The binder, an antibody Fv, covers a loop-rich surface of a bacterial cupin domain-containing protein, where nonpolar side chains lie beside several acidic ones.

Target sequence: METKFYPQREMIFTKHPVFDNVKAAMFITSKEANMACVCLIEIAPGSETPIHKHEEQADSVFVVQGHGETYVNGSWQPIEPGDYLYIPVQGEHGTRNTGTEPLRLFVHHSPPLV

Starting design: VH: QVQLQESGPGLVKPSETLSLTCTVSGFRLKSSWLHWVRQAPGKGLEWLGVIFYRGSTKYNTPFTSRLTISVDTSKNQFSLKLSSVTAADTAVYYCAYMADFVLKHWGQGTLVTVSS VL: EIVLTQSPDFQSVTPKEKVTITCRASQSVEIFLHWYQQKPDQSPKLLIKHATQLHSGIPSRFSGSGSGTDFTLTINSLEAEDAATYYCQQRGNGRITFGQGTKLEIK

A model of the two together, with the target as the first chain:
């Protein structure tokens, strides 16, 4: 596999496969790599990824833009650009956009979710 | 390990309400998404709808006027009610738990026959 | 609504044959297409997730391929226990649909 390069102007966001009012730009999936999948997701204002968990994946999440709240360790915590979350396998998590602009997250799942 | 078991009456009269329960065990869940899927005898799989553990729902379009999916969080039980049933609603009814964005865990199914 | 059309509806097969089942979506589902196996009087069992990912515990003779609208499930050396009905499934726009099913029987 060669190095994959995704200039910002060539990124394509499509509807998230699971969550309403969430878009995703998929960079790396299990089709390309066996160690991780990597994407950006955008949550529209007033929308959320509902609380969920993964039975097999750990999540690495970095807040790129926007403001909201994230469900971690049993409670909601405010988030802002520059914040980071590591969510272990079976960790309950969810993120909601409490702001007025898109909430953009850089997301990495290991092993690949998709 | 997640386990699902459907239960309810096997026979329902036409025009009445079909009512089923799915009991989930093997974990304490605040994050489950439970789907109902049915299969008429000799036919394919048909998705009915989904409920998130906190109560929001989405229904397959043909069923929106007749279908209610609900949850009792104290019992880890999910319910399906389908009103105004006809013989076309005779099917095996499955509950299925979505994990990792796929319908990964399925109950054994329960046959419901709609007959006079 | 996204319609999934499988081909063939039915196939009589011999052990050790390579078997190919196709699923065509009425509009793109990207990679979000899954395959299930259902044996008589049993619940569906997940085989392939996200077009190509073999689910844990599924024999390596099963494989999936495709993206967009055209998808294929392959059984590279059929075993007698693979006689079952196979369904593709997608979740576009938060709504699930299944293909009509493909029944494989052993000759």
């Amino acid at each position: 596999m060669e190095t994959k390069f995704y200039p910002q102007r060539e990124m394509i966001f499509t509807k998230h496969p699971v969550f309403d009012n969430v878009k995703a730009a998929m960079f790396i999936t299990s089709k390309e790599a066996n160690m991780a999948c990597v994407c950006l997701i955008e949550i529209a204002p007033g929308s959320e990824t509902p609380i969920h968990k993964h039975e097999e994946q750990a999540d690495s999440v970095f807040v790129v833009q926007g403001h909201g709240e994230t469900y971690v360790n049993g409670s909601w915590q405010p988030i802002e650009p520059g914040d980071y979350l590591y969510i272990p396998v079976q960790g309950e998590h969810g993120t909601r956009n409490t702001g007025t602009e898109p909430l953009r997250l850089f997301v990495h799942h290991s092993p690949p979710l998709v | 390990q997640v386990q699902l078991q459907e239960s309810g009456p096997g026979l329902v009269k036409p025009s009445e309400t079909l009512s089923l329960t799915c009991t989930v065990s093997g974990f304490r869940l605040k994050s489950s998404w439970l789907h109902w899927v049915r299969q008429a005898p000799g036919k394919g799989l048909e998705w009915l709808g989904v409920i998130f553990y906190r109560g929001s729902t989405k229904y397959n379009t043909p069923f929106t006027s007749r279908l209610t999916i609900s949850v009792d969080t104290s019992k880890n039980q999910f319910s399906l009610k389908l009103s105004s049933v006809t013989a076309a609603d005779t099917a095996v009814y499955y509950c299925a738990y979505m994990a990792d964005f796929v319908l990964k865990h399925w109950g054994q199914g329960t046959l419901v026959t709609v007959s006079s | 609504e996204i319609v999934l059309t499988q081909s063939p509806d039915f196939q009589s097969v011999t052990p050790k044959e390579k078997v190919t089942i196709t699923c065509r979506a009425s509009q793109s589902v990207e990679i979000f297409l899954h395959w299930y196996q259902q044996k008589p009087d049993q619940s569906p069992k997940l085989l392939i997730k996200h077009a190509t990912q073999l689910h844990s515990g599924i024999p390596s003779r099963f494989s999936g391929s495709g993206s967009g609208t055209d998808f294929t499930l392959t059984i590279n050396s059929l075993e007698a226990e693979d006689a079952a009905t196979y369904y593709c499934q997608q979740r576009g726009n938060g709504r699930i649909t299944f293909g009509q099913g493909t029944k494989l029987e052993i000759k």

Every structure here, like every gain, loss or tie, is estimated by computation rather than measured. Binder residues are marked VH or VL, and unmarked residues belong to the target. Numbering is sequential along each chain. Each trial alters the best design so far, called the template, and is compared with it.

## Trial 1

VL G94Q replaces a CDR-L3 glycine with no steady target contact. True or false: it would boost affinity.

Prediction: True, modelled affinity goes up, and the mutation is kept. VL Gln94 hydrogen-bonds to the backbone of His16 and Phe19 and lies against Val18 and Asp20, apparently bridging a gap that glycine cannot.

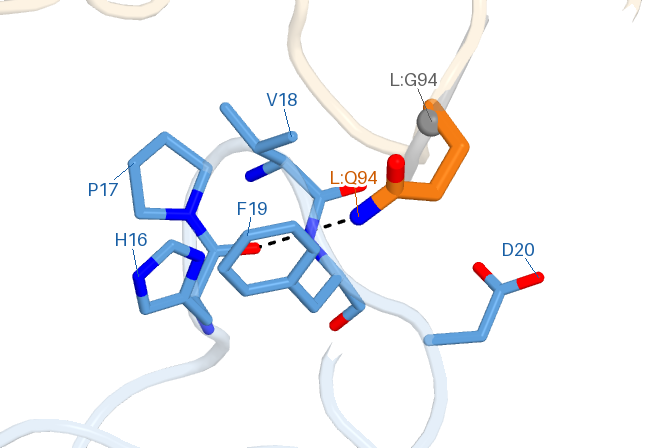
VL G94Q beside His16 to Asp20, with the old side chain gray, the new one orange and target residues blue. The close-ups each come from a single predicted structure, whose polar contacts are dashed; only those that persist from model to model count as bonds in the text.

## Trial 2

VH D100L replaces a CDR-H3 aspartate that hydrogen-bonds to His54 and the Glu55 backbone, touches Leu113, and sits near the like charges of Glu55 and Glu56. Does this make a better or a worse binder?

Prediction: A far worse one, with no reliable pose. The aspartate's hydrogen bonds probably outweigh any charge repulsion.

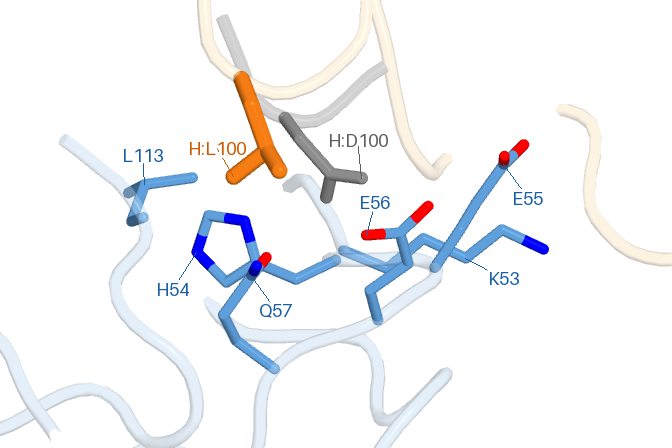
VH D100L, overlaid on the template's pose, near His54, Glu55 and Glu56.

## Trial 3

VL E30W/Q53Y replaces a CDR-L1 glutamate hydrogen-bonded to Thr14 and a CDR-L2 glutamine bonded to Ser30 and the backbone of Leu113 and Val114. Is there any binding benefit?

Prediction: None; the pair is a major predicted liability. The binder cannot be placed with confidence. Bulky rings may disrupt those polar contacts, but neither mutation can be blamed alone.

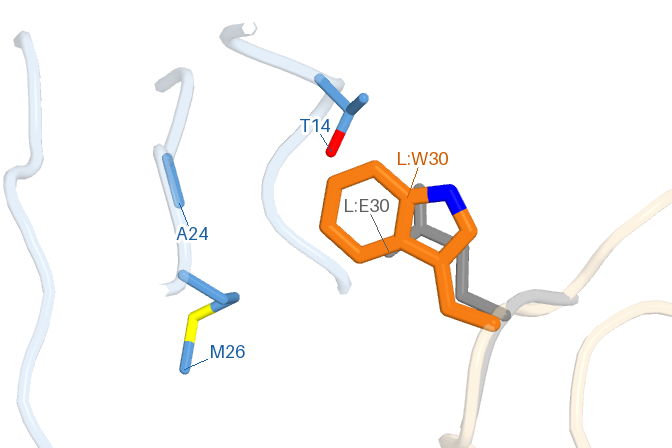
VL E30W, overlaid on the template's pose, near Thr14, Ala24 and Met26.

## Trial 4

Suppose VL Q94V replaces the glutamine bonded to the His16 and Phe19 backbone. What happens to binding?

Prediction: Computed binding decreases. VL Val94 only grazes Pro17, Val18 and Asp20, and VH Asp100 loses its bond to His54. Valine seems too short and nonpolar to hold this loop.

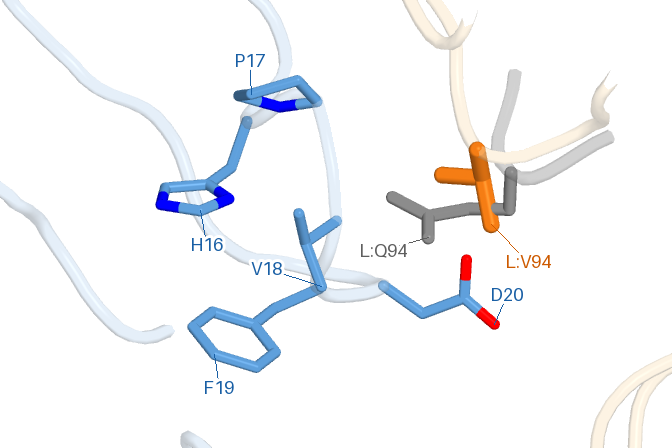
VL Q94V beside His16 to Asp20.

## Trial 5

VH S31G/VL E30S replaces a CDR-H1 serine that touches Ile51 and His52 and hydrogen-bonds to Glu92, along with the glutamate bonded to Thr14. Could this weaken the interaction?

Prediction: Yes, it is expected to weaken it greatly. No dependable pose emerges. Shortening both side chains may remove useful contacts, though their separate costs are unknown.

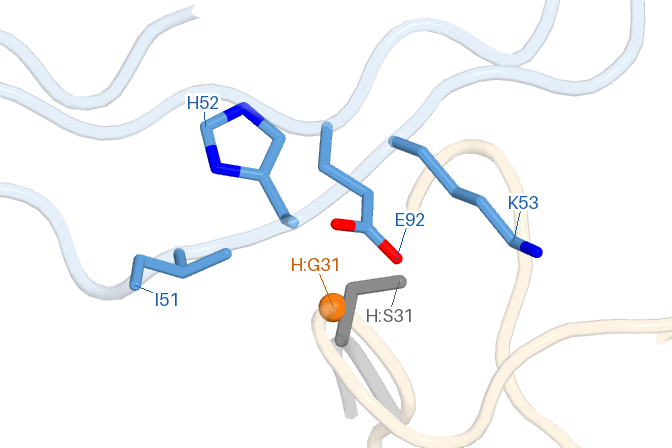
VH S31G near Ile51, His52 and Glu92.

## Trial 6

VL F32W replaces a CDR-L1 phenylalanine resting on Pro17 and Val114. Is it a help, a hindrance or neither?

Prediction: A severe hindrance, leaving the binder's placement uncertain. Tryptophan's larger, rigid ring system may not fit between those residues.

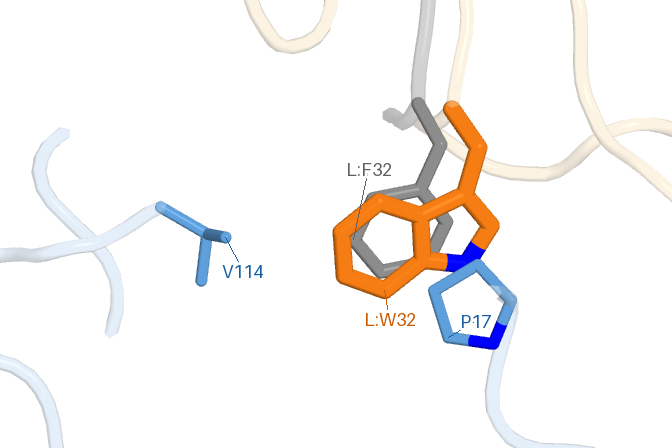
VL F32W near Pro17 and Val114.

## Trial 7

VH S56K/VL T52Y replaces a CDR-H2 serine without lasting target contact and a CDR-L2 threonine that brushes Ser30 and Lys31. True or false: affinity would rise.

Prediction: True, computed affinity rises, and both mutations join the template. VL Tyr52 leans on Lys31, while VH Lys56 finds no steady partner here. Added packing or attraction to the acidic surface could explain the gain.

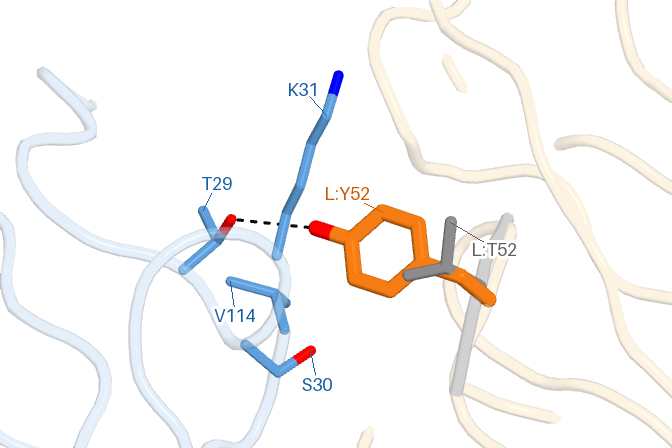
VL T52Y near Ser30 and Lys31.

## Trial 8

VH F101V/VL Y52L replaces a CDR-H3 phenylalanine nestled among His16, Val18, Phe19, His54 and Leu113, plus the tyrosine on Lys31. Is the binder better or worse?

Prediction: Far worse. VL Leu52 still meets Lys31, but VH Val101 reaches only Pro17, Val18 and Leu113. Losing the phenylalanine ring is the likelier cause, although it is not tested alone.

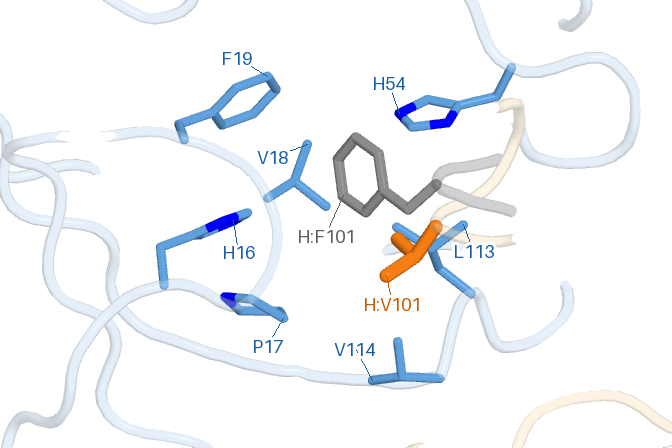
VH F101V among His16, Val18, Phe19, His54 and Leu113.

## Trial 9

VL F32M replaces the phenylalanine on Pro17 and Val114. Does binding benefit?

Prediction: Yes, a benefit is predicted, and the mutation is carried forward. VL Met32 keeps both partners. Elsewhere, VH Tyr53 and VH Asp100 gain hydrogen bonds to the backbone of Asp20 and Glu56, respectively. A flexible side chain may let the whole Fv settle better.

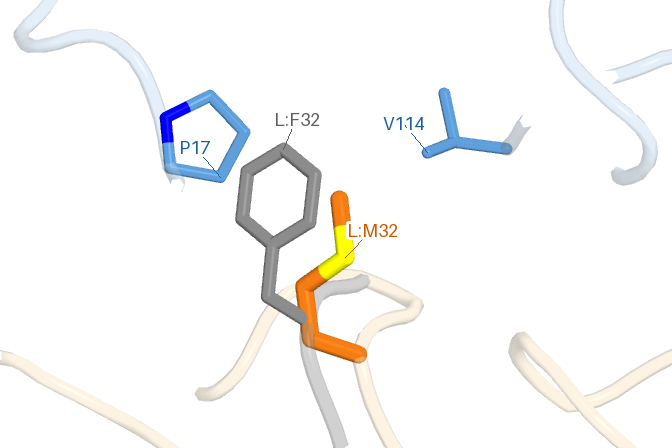
VL F32M near Pro17 and Val114.

## Trial 10

Suppose VH H105R/VL Q53L replaces a CDR-H3 histidine hydrogen-bonded to Glu55 and the glutamine now bonded to Ser30 and the backbone of Pro112 and Leu113. What happens to binding?

Prediction: Modelled binding drops sharply. VH Arg105 forms a salt bridge with Glu55, and VL Leu53 touches Ser30 and Val114. The glutamine's lost hydrogen bonds are a plausible cause, but the arginine may contribute.

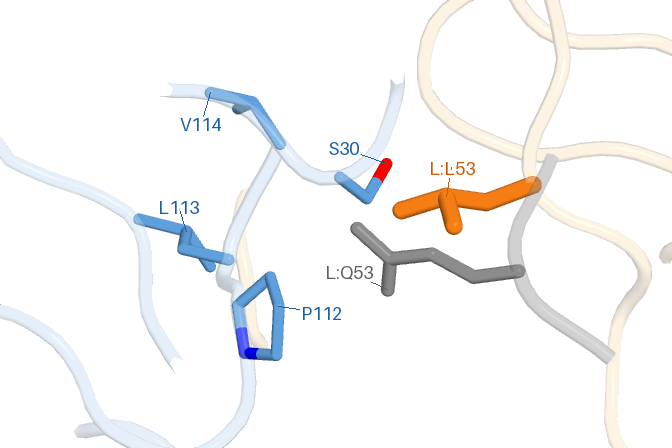
VL Q53L near Ser30 and Pro112 to Val114.

## Trial 11

VL Q53P changes only that glutamine, which links Ser30 with the Pro112 and Leu113 backbone. Could it weaken the interaction?

Prediction: Yes, a large weakening is expected. VL Pro53 touches only Ser30. Proline cannot donate hydrogen bonds, which probably leaves the target's chain end unsecured.

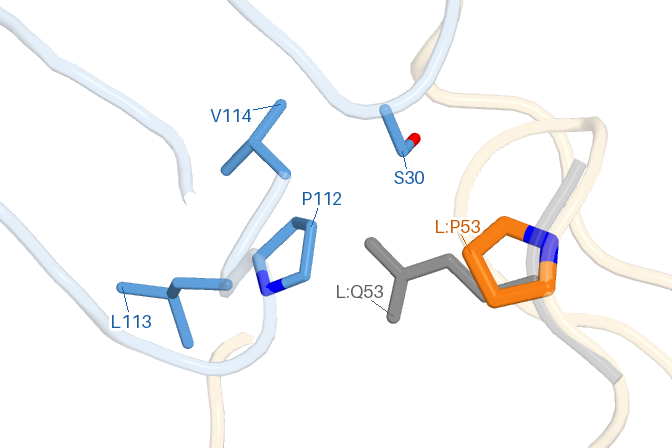
VL Q53P near Ser30 and Pro112 to Val114.

## Trial 12

VL Y52S replaces the tyrosine now lying against Ser30 and Lys31. What is the verdict: help, hindrance or neither?

Prediction: Neither, really, and the template keeps tyrosine. VL Ser52 scarcely reaches Ser30, so the ring's packing appears dispensable. That also points toward VH F101V as the problem in trial 8.

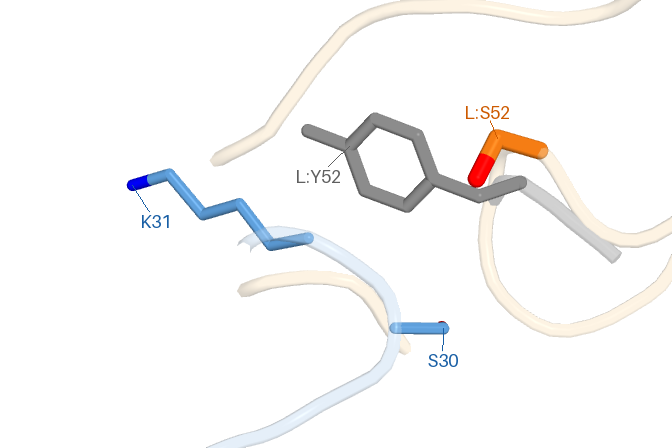
VL Y52S near Ser30 and Lys31.

## Trial 13

VL Q53M replaces the glutamine bonded to Ser30, Pro112 and Leu113 with a side chain of similar length. True or false: it would boost affinity.

Prediction: False; computed affinity falls steeply. VL Met53 contacts Ser30, Leu113 and Val114 without hydrogen bonds. This position seems to need the polar amide as well as the reach.

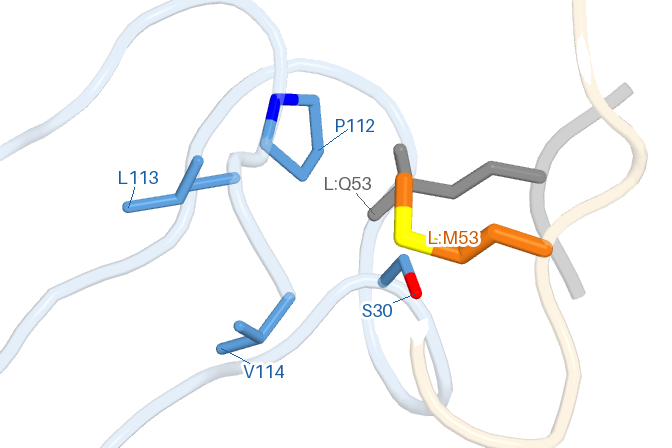
VL Q53M near Ser30 and Pro112 to Val114.

## Trial 14

VH W33L replaces a CDR-H1 tryptophan covering Val18 and Phe19. Does a better or a worse binder result?

Prediction: A worse one. VH Leu33 makes no consistent target contact, presumably because it is too small to reach this nonpolar patch.

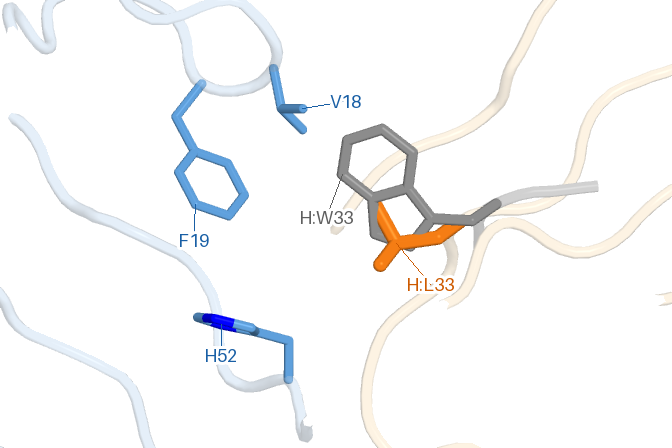
VH W33L near Val18, Phe19 and His52.

## Trial 15

VH K30S replaces a CDR-H1 lysine lying against Glu92. Is there any binding benefit?

Prediction: None; it is a predicted liability. VH Ser30 loses touch with the target, and VH Tyr53 and VH Lys56 lose their bonds to Asp20, although VH Lys58 gains one. The long, positive side chain beside Glu92 may help position these loops.

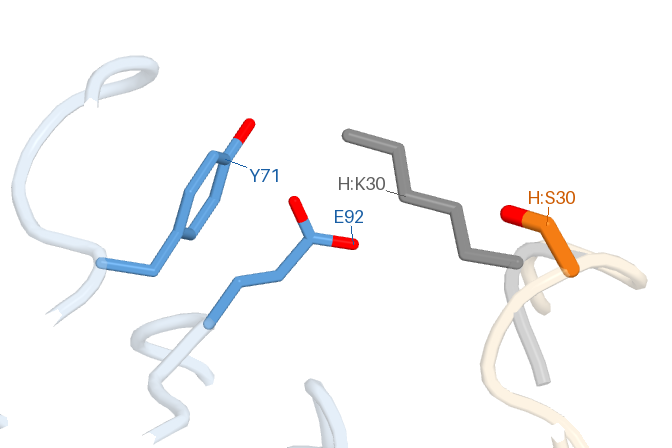
VH K30S near Tyr71 and Glu92.

## Trial 16

Suppose VH F52Y replaces a CDR-H2 phenylalanine that just skims Asp20. What happens to binding?

Prediction: Modelled binding increases, and the mutation enters the template. VH Tyr52 rests on Asp20 and hydrogen-bonds to it. The added hydroxyl likely gives this acidic residue a partner that the bare ring could not.

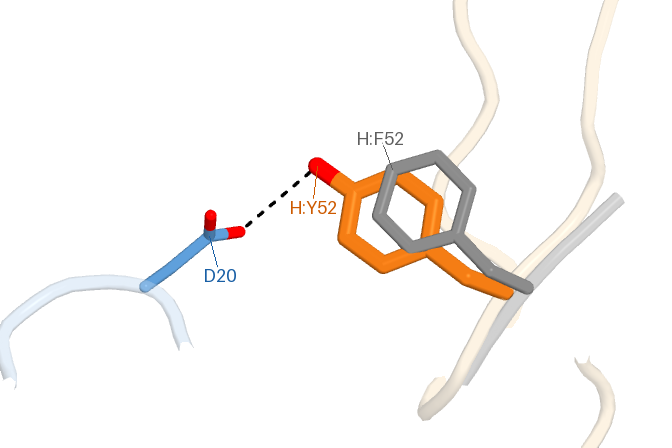
VH F52Y beside Asp20.

## Trial 17

VL R95K replaces a CDR-L3 arginine with no stable target contact. Could it weaken the interaction?

Prediction: Unlikely; binding is expected to stay similar, and the template is unchanged. VL Lys95 preserves the charge and also stays clear of the target, which probably explains the tie.

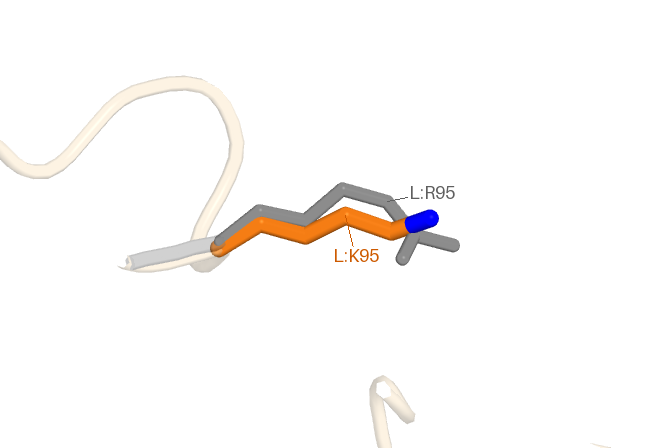
VL R95K, with no target residue near enough to be drawn.

## What this target wants

The best design comes from trial 16 and is predicted to bind far better than the start. It carries VH F52Y/S56K and VL F32M/T52Y/G94Q.

Final design: VH: QVQLQESGPGLVKPSETLSLTCTVSGFRLKSSWLHWVRQAPGKGLEWLGVIYYRGKTKYNTPFTSRLTISVDTSKNQFSLKLSSVTAADTAVYYCAYMADFVLKHWGQGTLVTVSS VL: EIVLTQSPDFQSVTPKEKVTITCRASQSVEIMLHWYQQKPDQSPKLLIKHAYQLHSGIPSRFSGSGSGTDFTLTINSLEAEDAATYYCQQRGNQRITFGQGTKLEIK

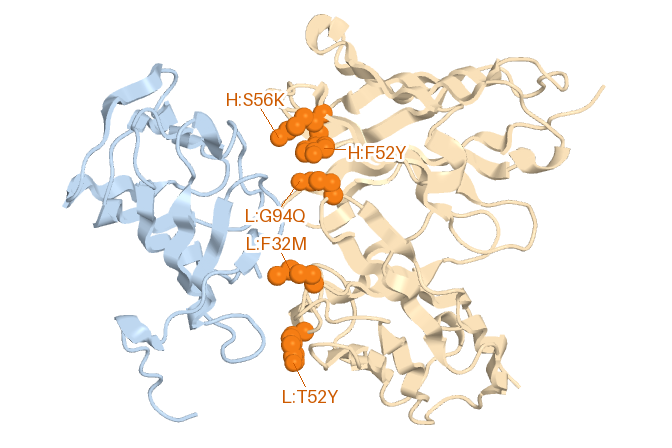
The final complex, with the target pale blue, the binder pale orange and side chains that differ from the start as orange spheres.

The predictions favor large aromatic side chains over Val18 and Phe19, supplied by VH Trp33 and, on less direct evidence, VH Phe101. Between Pro17 and Val114 they prefer flexible VL Met32 to phenylalanine, and strongly disfavor tryptophan.

Around this nonpolar center, they favor side chains that hydrogen-bond, often to the target's backbone: VL Gln53 at Ser30 and the chain end, VH Asp100 at His54 to Glu56, VL Gln94 along the Val18 loop, and VH Tyr52 at Asp20. VH Lys30 is preferred to serine beside Glu92. VH Lys104 and VL Lys49 form modelled salt bridges at the Glu55 and Glu56 patch, though neither is varied.

VL positions 52 and 95 tolerate serine and lysine, respectively. The predictions argue against shrinking the central VH aromatics or trading hydrogen-bonding residues for nonpolar ones, even where the replacement still packs or removes an apparent charge clash.